Target, a DUF5611 domain-containing protein from Methanomicrobiales: MQEYPIKRGLTKDLETRAVSELKNCFGVAPEKTGKGYRIAFGALKRLDVIIGAGGKTVTIDTESDLSATDVVIIDTNKRFRKFLDAVTGFSTKERVKRAKSAAEG

Starting nanobody, numbered sequentially along the chain like the target: QVQLVESGGGLVQAGGSLRLSCAASGSIFYDQTVGWYRQAPGKQRELVAAIFVFGSINYADSVKGRFTISRDNAKNTVYLQMNSLKPGDTAVYYCNLRDYDSTTAADYWGQGTQVTVSS

Predicted complex (target, then binder):
């Protein structure tokens, strides 16, 4: 389970954006769960997207398909990164940089 | 090009603990599966623990409850905390990074660190 911050200015429409980007990036309609949204796709048996209070964070919880081939994992990972970039407003490189800065103080 | 350096192996009494470290250079940890494999003499290399590219964690049944994998993304380092060690845990432990950032997956391996558990 991993929590991602949302870029300032993108917090108000997080839930709507998360649903639309799950459809856009993975091509599947999400199932609404108690606190969020769920899909299955490719190398992900389960991807749960939980909307944080005030739209300030999104929490990702996954179950991986351990039998998935590298081709399937590569495709799923490209879609997953595209989804996180679109929803958070930060690129993968920006998220790494921000995580390192926060850990170091 | 990624380089992996393991440390923390050694000789330990049964019931003891060790913490293995794997420092990665030249890579960002977020698009990779990282983990620990082990190989005892005359046996096949087996998965011990992994953090998958999507964040889920898997353990071999033989180590569940005793070993804990973790990572520190700020330090580009993966850890294996090994508690309640048994003679059957004696092996060379290898760090692995499988990179999914291209059209084909790329594997990187460390040179390994020996763990010897005496009875």
């Amino acid at each position: 389970m991993q929590e991602y911050p949302i870029k300032r200015g993108l917090t108000k429409d997080l839930e709507t954006r998360a649903v639309s980007e799950l459809k856009n990036c993975f091509g599947v309609a999400p199932e609404k769960t108690g606190k969020g949204y769920r899909i299955a796709f490719g190398a992900l048996k389960r991807l749960d997207v939980i909307i944080g209070a005030g739209g300030k964070t999104v929490t990702i919880d996954t179950e991986s398909d351990l039998s998935a081939t590298d081709v399937v994992i590569i495709d799923t990972n490209k879609r997953f990164r595209k989804f996180l970039d679109a929803v958070t407003g930060f690129s993968t490189k920006e998220r790494v940089k921000r995580a390192k800065s926060a850990a170091e103080g | 090009q990624v380089q992996l350096v393991e440390s923390g192996g050694g000789l330990v009494q049964a019931g003891g603990s060790l913490r293995l470290s794997c420092a990665a250079s030249g890579s960002i940890f977020y698009d990779q599966t990282v983990g620990w494999y082990r190989q005892a003499p005359g046996k096949q290399r087996e998965l011990v623990a992994a953090i998958f590219v999507f964040g889920s964690i898997n353990y071999a049944d033989s180590v569940k409850g005793r070993f804990t994998i973790s990572r520190d993304n700020a330090k580009n380092t993966v850890y294996l905390q090994m508690n309640s060690l048994k003679p059957g845990d004696t092996a060379v432990y290898y760090c692995n990074l499988r990179d999914y950032d291209s059209t084909t997956a790329a594997d990187y391996w460390g040179q390994g660190t020996q763990v010897t558990v005496s009875s």

The structures described here, and everything said about binding, come from computation and not from measurement.

## Mutant 1: position 30

Tyr30His, in the nanobody's CDR1, leaves predicted affinity about the same. Tyrosine rests against target Val96, while histidine contacts Thr92 instead. One modest contact seems to replace another, and the starting design remains the parent.

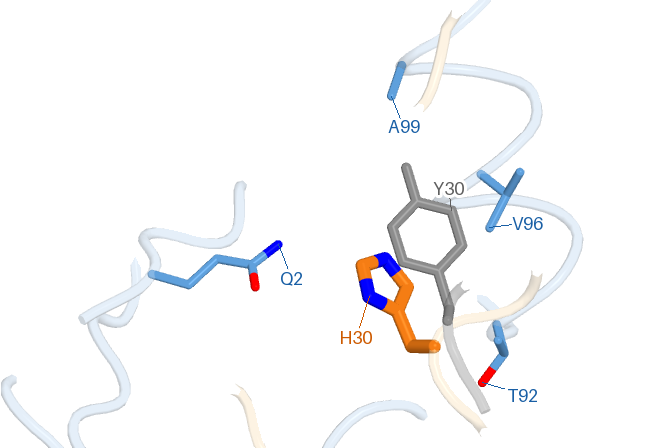
Tyr30His near target Thr92 and Val96, with the old side chain gray, the new one orange and target residues blue. Only one of the repeated predictions is pictured each time, with dashes for its possible hydrogen bonds; the text counts only contacts that most of the models share.

## Mutant 2: position 52

Phe52Asn, in CDR2, is computed to be neutral. The ring's contacts with target Ser64 and Leu66 give way to a hydrogen bond with Ser64, and binder Ser56 gains hydrogen bonds to target Thr62. These polar contacts may offset the lost packing. The parent stays.

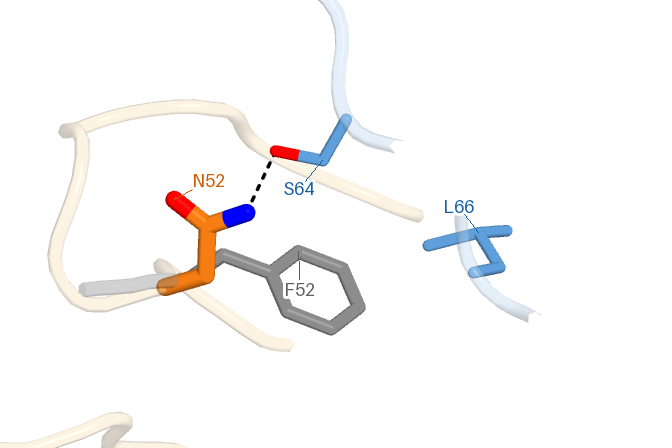
Phe52Asn beside target Ser64 and Leu66.

## Mutant 3: position 100

With Tyr100Phe, in CDR3, predicted affinity hardly moves. Both rings lie against Asp70, Ile73 and Ile74 on a target helix, so the hydroxyl looks dispensable here. CDR2 trades some packing for backbone hydrogen bonds, and the swap is not kept.

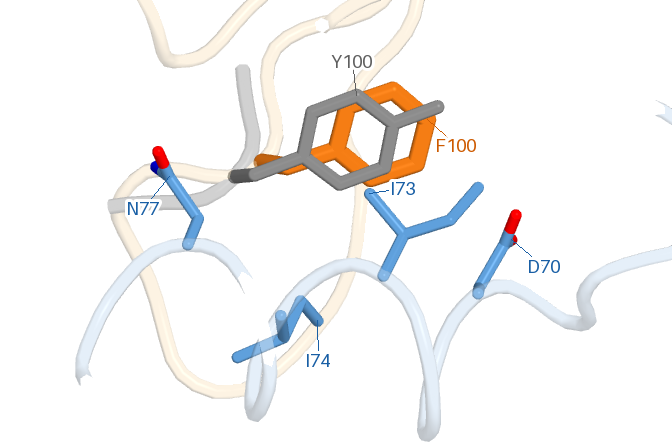
Tyr100Phe with target Asp70, Ile73, Ile74 and Asn77.

## Mutant 4: positions 28, 32 and 102

Predicted affinity increases with Ile28Asp + Gln32Lys + Ser102Gly, which becomes the parent. In CDR1, Ile28 leans on target Val96, whereas Asp28 only grazes Val96 and Lys100. Position 32 has no stable target contact either way, and CDR3 position 102 stays marginal. The binder's framework Ala74 gains contact with target Ala103, while binder Asp31 loses its packing against target Arg81.

An aspartate near a lysine could be electrostatically helpful, but the contacts don't clearly explain the gain, and no single swap can take the credit.

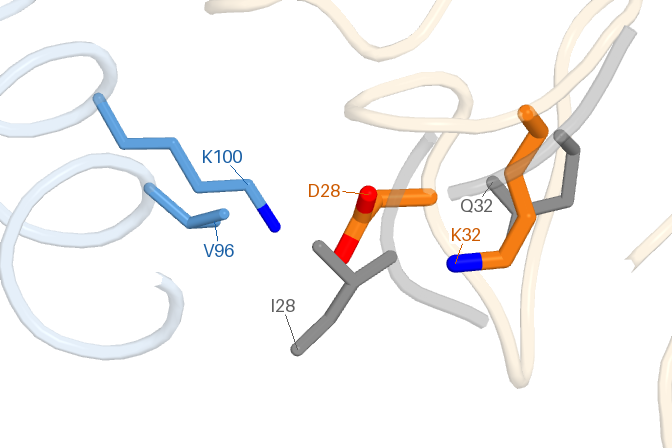
Ile28Asp and Gln32Lys, with target Val96 and Lys100.

## Mutant 5: position 100

Tyr100Pro brings a large predicted loss and is dropped. The parent's tyrosine covers target Ile73 and Ile74, but the mutant cannot be placed reliably on the target. Proline removes the aromatic surface and restricts the backbone, either of which could unsettle CDR3.

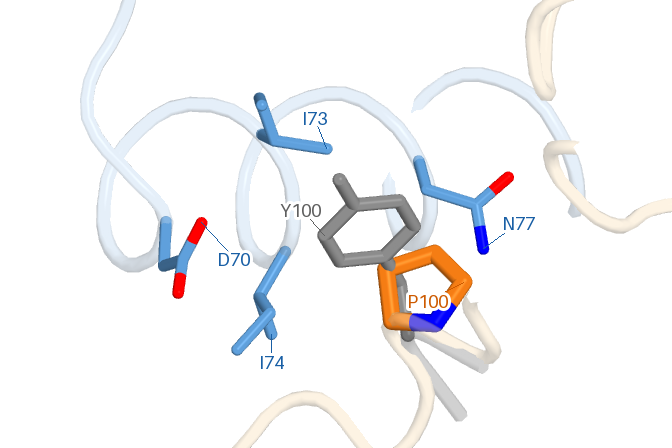
Tyr100Pro with target Asp70, Ile73, Ile74 and Asn77.

## Mutant 6: positions 28, 56 and 100

Asp28Glu + Ser56Tyr + Tyr100Asn is expected to reduce affinity sharply, and the parent stays. No trustworthy binding arrangement emerges, so only the old contacts can guide us. Binder Asp28 is peripheral, Ser56 hydrogen-bonds to target Ser64, and Tyr100 covers target Ile73 and Ile74. Crowding at 56 and lost hydrophobic surface at 100 are both plausible causes, but they cannot be separated.

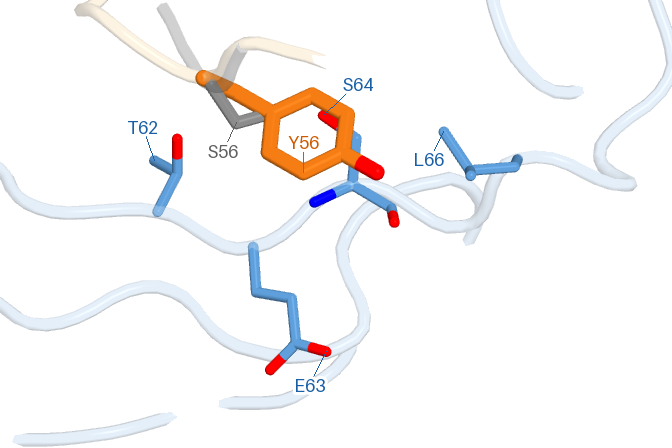
Ser56Tyr, laid onto the parent's pose, near target Thr62, Glu63, Ser64 and Leu66.

## Mutant 7: position 28

Asp28Tyr makes no appreciable difference to predicted affinity and is not kept. The ring settles against target Val96 and Lys100, which aspartate only brushes, and binder Asp101 gains a hydrogen bond to target Asn77. More contact does not automatically make a better design.

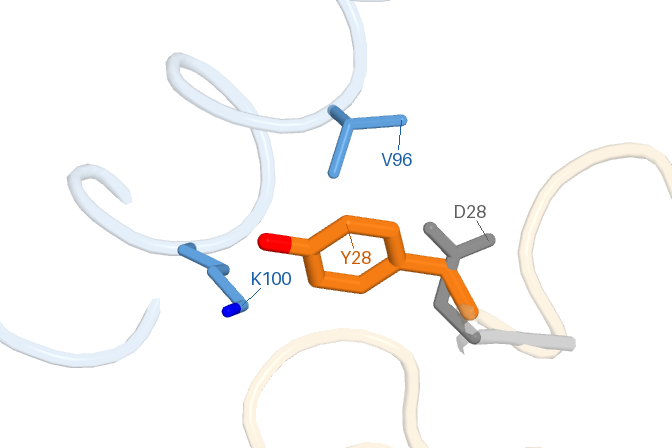
Asp28Tyr beside target Val96 and Lys100.

## Mutant 8: position 100

Predicted affinity falls steeply with Tyr100Asp, so the parent keeps its tyrosine. Aspartate still touches target Ile74 and adds a hydrogen bond to Asn77 and a salt bridge to Arg81, but it lets go of Ile73. Binder Phe54 also loses contact with target Ala43 and Asn77, and binder Ala105 with target Asp70. The new polar bonds apparently cannot replace a ring over the two isoleucines.

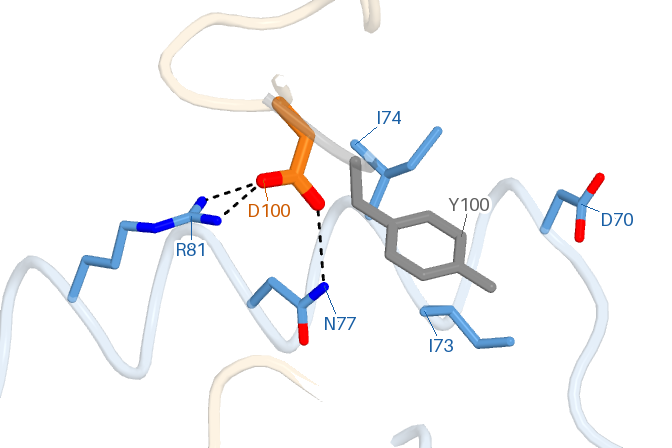
Tyr100Asp with target Asp70, Ile73, Ile74, Asn77 and Arg81.

## Mutant 9: position 103

Thr103Val, in CDR3, is predicted to leave affinity essentially unchanged. Both similarly shaped side chains only skim target Ile74, so trading a hydroxyl for a methyl has little to act on. The parent stays.

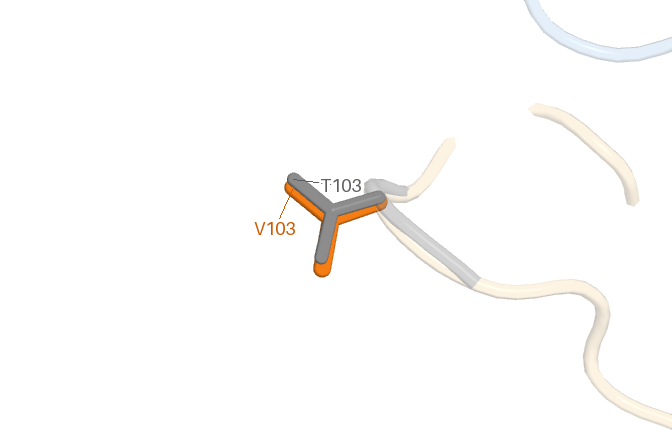
Thr103Val, with no target residue close enough to be drawn.

## Mutant 10: position 54

Phe54Tyr, in CDR2, is computed to be strongly unfavorable and is dropped. Phenylalanine sits in a pocket formed by target Ala43, Leu44, Thr62, Thr76, Asn77 and Phe80, with a backbone hydrogen bond to Thr62. Tyrosine keeps all of this and adds a hydrogen bond to the backbone of target Ile73.

The contacts alone therefore don't explain the loss. Possibly the pocket is too snug for the hydroxyl, or the new bond fails to repay the cost of stripping water from it.

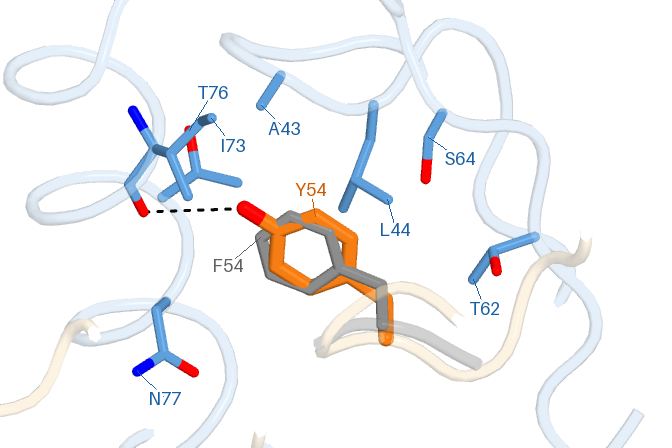
Phe54Tyr among target Ala43, Leu44, Thr62, Ile73, Thr76 and Asn77.

## Mutant 11: positions 52, 54 and 104

Predicted affinity decreases with Phe52Leu + Phe54Leu + Thr104Gly, and the parent stays. Leu52 makes only glancing contact with target Ser64 and Leu66. Leu54 holds the pocket and its backbone hydrogen bond, but loses packing against target Thr62. CDR3 position 104 remains at the fringe of target Ile74.

The salt bridge from binder Asp101 to target Arg81 also disappears. A less well filled pocket or a floppier CDR3 could be responsible, but this mutant cannot tell us which swap matters.

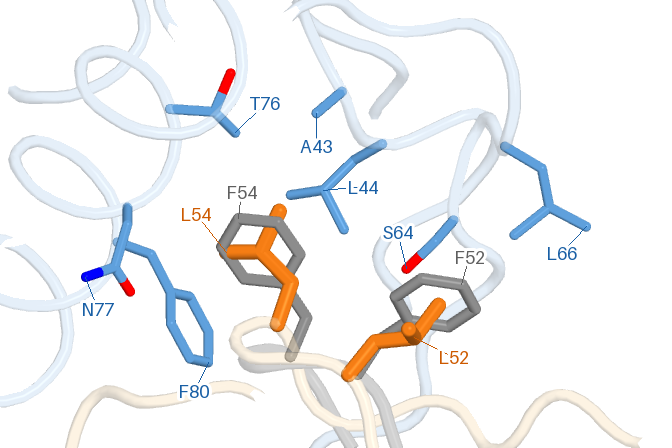
Phe54Leu and Phe52Leu, with target Ala43, Leu44, Ser64, Leu66 and Phe80.

## Mutant 12: position 98

Arg98Ser, in CDR3, gives a large predicted loss and is not kept. Arginine forms a salt bridge with target Asp70, while the short serine has no lasting target contact. Binder Asp101 loses its bridge to target Arg81 too, and new contacts from binder Tyr100 do not compensate. The arginine may both pair with the target's charge and help position the loop.

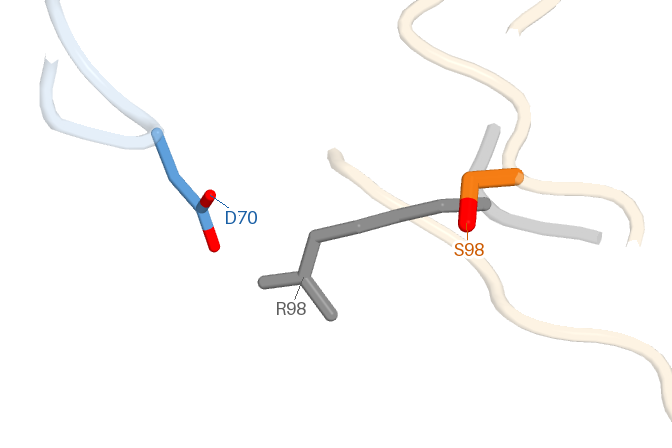
Arg98Ser opposite target Asp70.

## Mutant 13: position 52

On its own, Phe52Leu is expected to enhance affinity, and it becomes the new parent. Leucine makes less contact with target Ser64 and Leu66 than the ring does, so the contacts offer no explanation for the gain. Together with the neutral asparagine, it suggests that this position needs no aromatic ring. It also points to Phe54Leu, Thr104Gly or the combination of swaps as the problem in mutant 11.

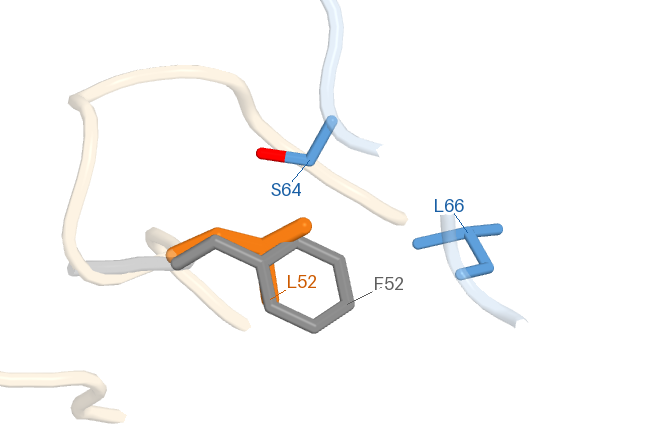
Phe52Leu beside target Ser64 and Leu66.

## Mutant 14: position 104

Predicted affinity holds steady with Thr104Val. Like its neighbor at 103, this CDR3 residue hardly reaches target Ile74 with either side chain, and extra hydrophobicity seems to buy nothing. The parent keeps threonine.

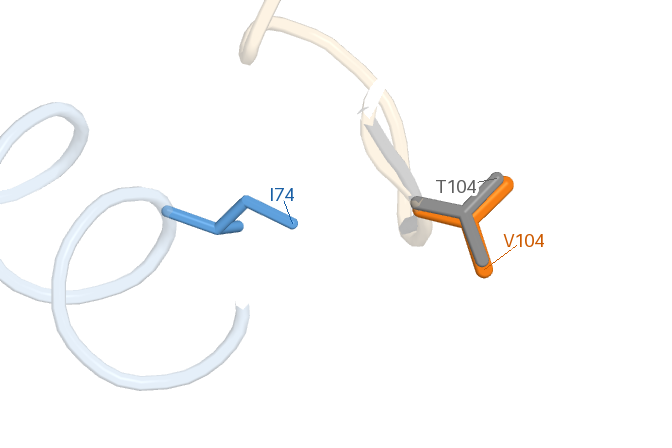
Thr104Val near target Ile74.

## Mutant 15: position 53

Val53Tyr, in CDR2, makes predicted affinity fall sharply and is dropped. Valine lightly touches target Ile73 and Asn77, whereas tyrosine presses against Asn77 and Phe80. Both of those line the pocket for binder Phe54, so a second ring may crowd the site, although no lost Phe54 contact confirms this.

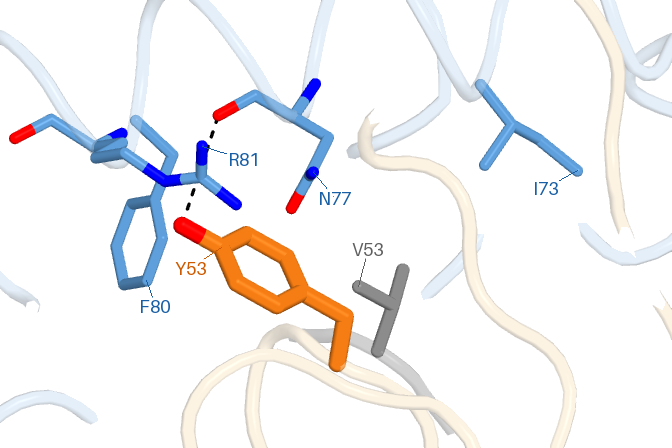
Val53Tyr with target Ile73, Asn77, Phe80 and Arg81.

## Mutant 16: positions 28, 30 and 100

Asp28Leu + Tyr30Phe + Tyr100Phe is computed to be highly unfavorable, and the parent stays. Position 28 touches target Val96 before and after, and Phe100 still covers target Ile73 and Ile74. Phe30 keeps target Val96 but gives up the tyrosine's contacts with Thr92 and Arg95. In CDR2, Leu52 and Ser56 gain contacts while Phe54 loses its packing against target Thr62.

Tyr100Phe alone is neutral in the starting design, which casts suspicion on the CDR1 swaps, but neither is tested separately.

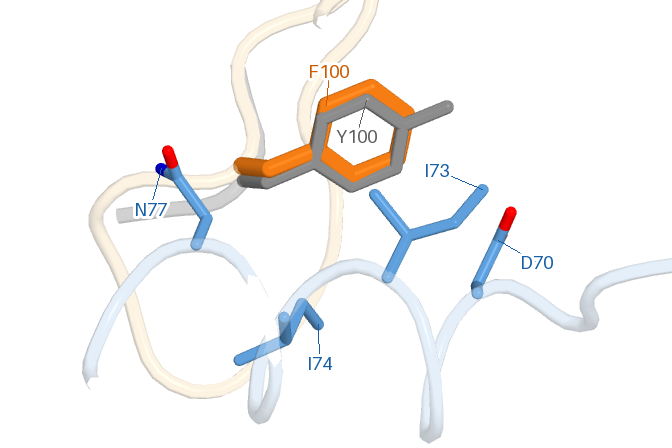
Tyr100Phe, one of the three swaps, with target Asp70, Ile73, Ile74 and Asn77.

## Mutant 17: position 56

Ser56Asp, in CDR2, yields a predicted gain and becomes the parent. Serine hydrogen-bonds only to target Ser64. Aspartate lies along the target strand at Thr62, Glu63 and Ser64, and hydrogen-bonds to both Thr62 and Ser64, with backbone groups taking part as well. A carboxylate is a good acceptor for hydroxyl and backbone donors, and this richer network probably outweighs any repulsion from Glu63.

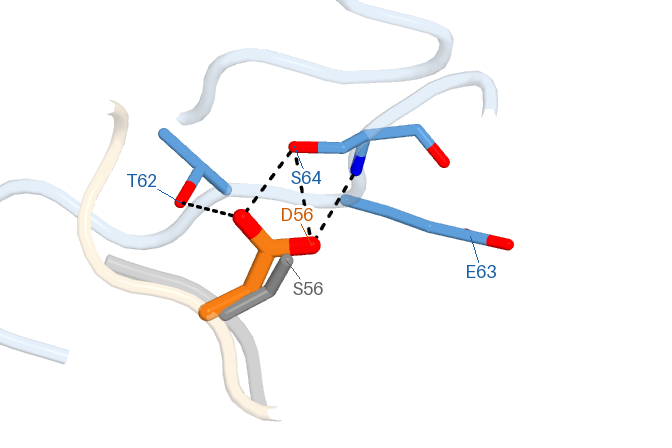
Ser56Asp against target Thr62, Glu63 and Ser64.

## Mutant 18: position 54

Phe54Tyr on the updated parent again produces a large predicted loss and is dropped. Tyrosine hydrogen-bonds to the backbone of target Ile73 and Asn77, but loses the phenylalanine's packing against Ile73. The same result in two backgrounds strengthens the inference that this pocket prefers a nonpolar ring tip.

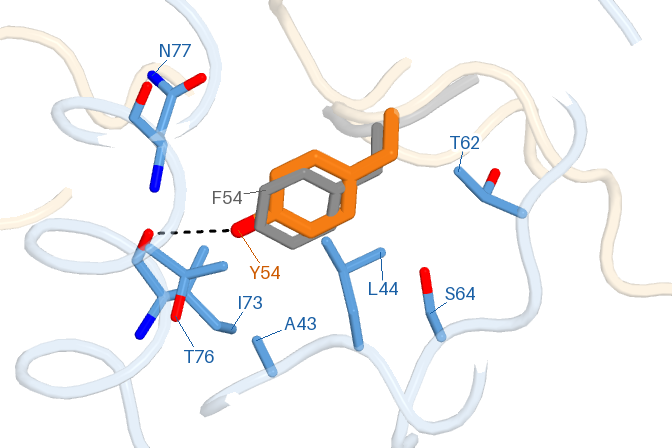
Phe54Tyr in the updated parent, among target Ala43, Leu44, Thr62, Ile73, Thr76 and Asn77.

## The resulting design

The best design overall is mutant 17, carrying Ile28Asp + Gln32Lys + Phe52Leu + Ser56Asp + Ser102Gly. Its predicted affinity is far above that of the starting nanobody, and its interface is modelled with confidence.

Final sequence: QVQLVESGGGLVQAGGSLRLSCAASGSDFYDKTVGWYRQAPGKQRELVAAILVFGDINYADSVKGRFTISRDNAKNTVYLQMNSLKPGDTAVYYCNLRDYDGTTAADYWGQGTQVTVSS

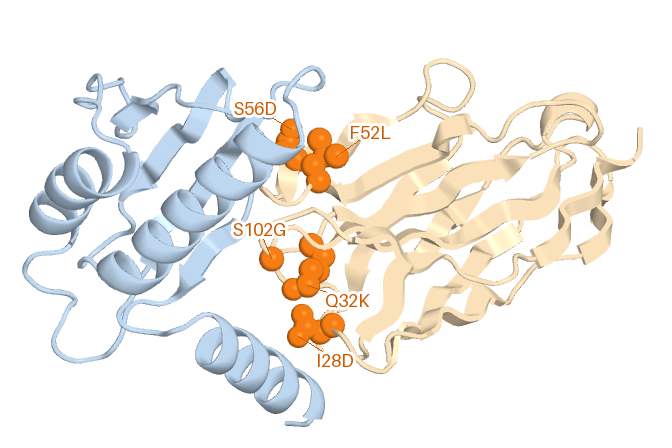
The final complex, with the target pale blue, the binder pale orange and side chains that differ from the start as orange spheres.

## What this target wants

In CDR2, the predictions favor phenylalanine at 54, filling the pocket between target Ala43, Leu44, Thr62 and the helix running from Ile73 to Phe80. They also favor aspartate at 56 to hydrogen-bond with the target's Thr62 to Ser64 strand, and leucine over phenylalanine at 52.

In CDR3, they favor arginine at 98 opposite target Asp70 and an aromatic ring at 100 over target Ile73 and Ile74. Binder Asp101 pairs with target Arg81, though it is never swapped. Binder Tyr30, against target Arg95 and Val96, adds a further contact, as do binder Asn58, Ala74 and Ala105. Positions 28, 103 and 104 tolerate the single swaps tried, without predicted benefit.

The predictions argue against a hydroxyl on the ring at 54, a bulky ring at 53, proline or aspartate at 100, and giving up the arginine at 98. Extra contacts look worthwhile only when the pocket, the covered isoleucines and the salt bridges stay undisturbed.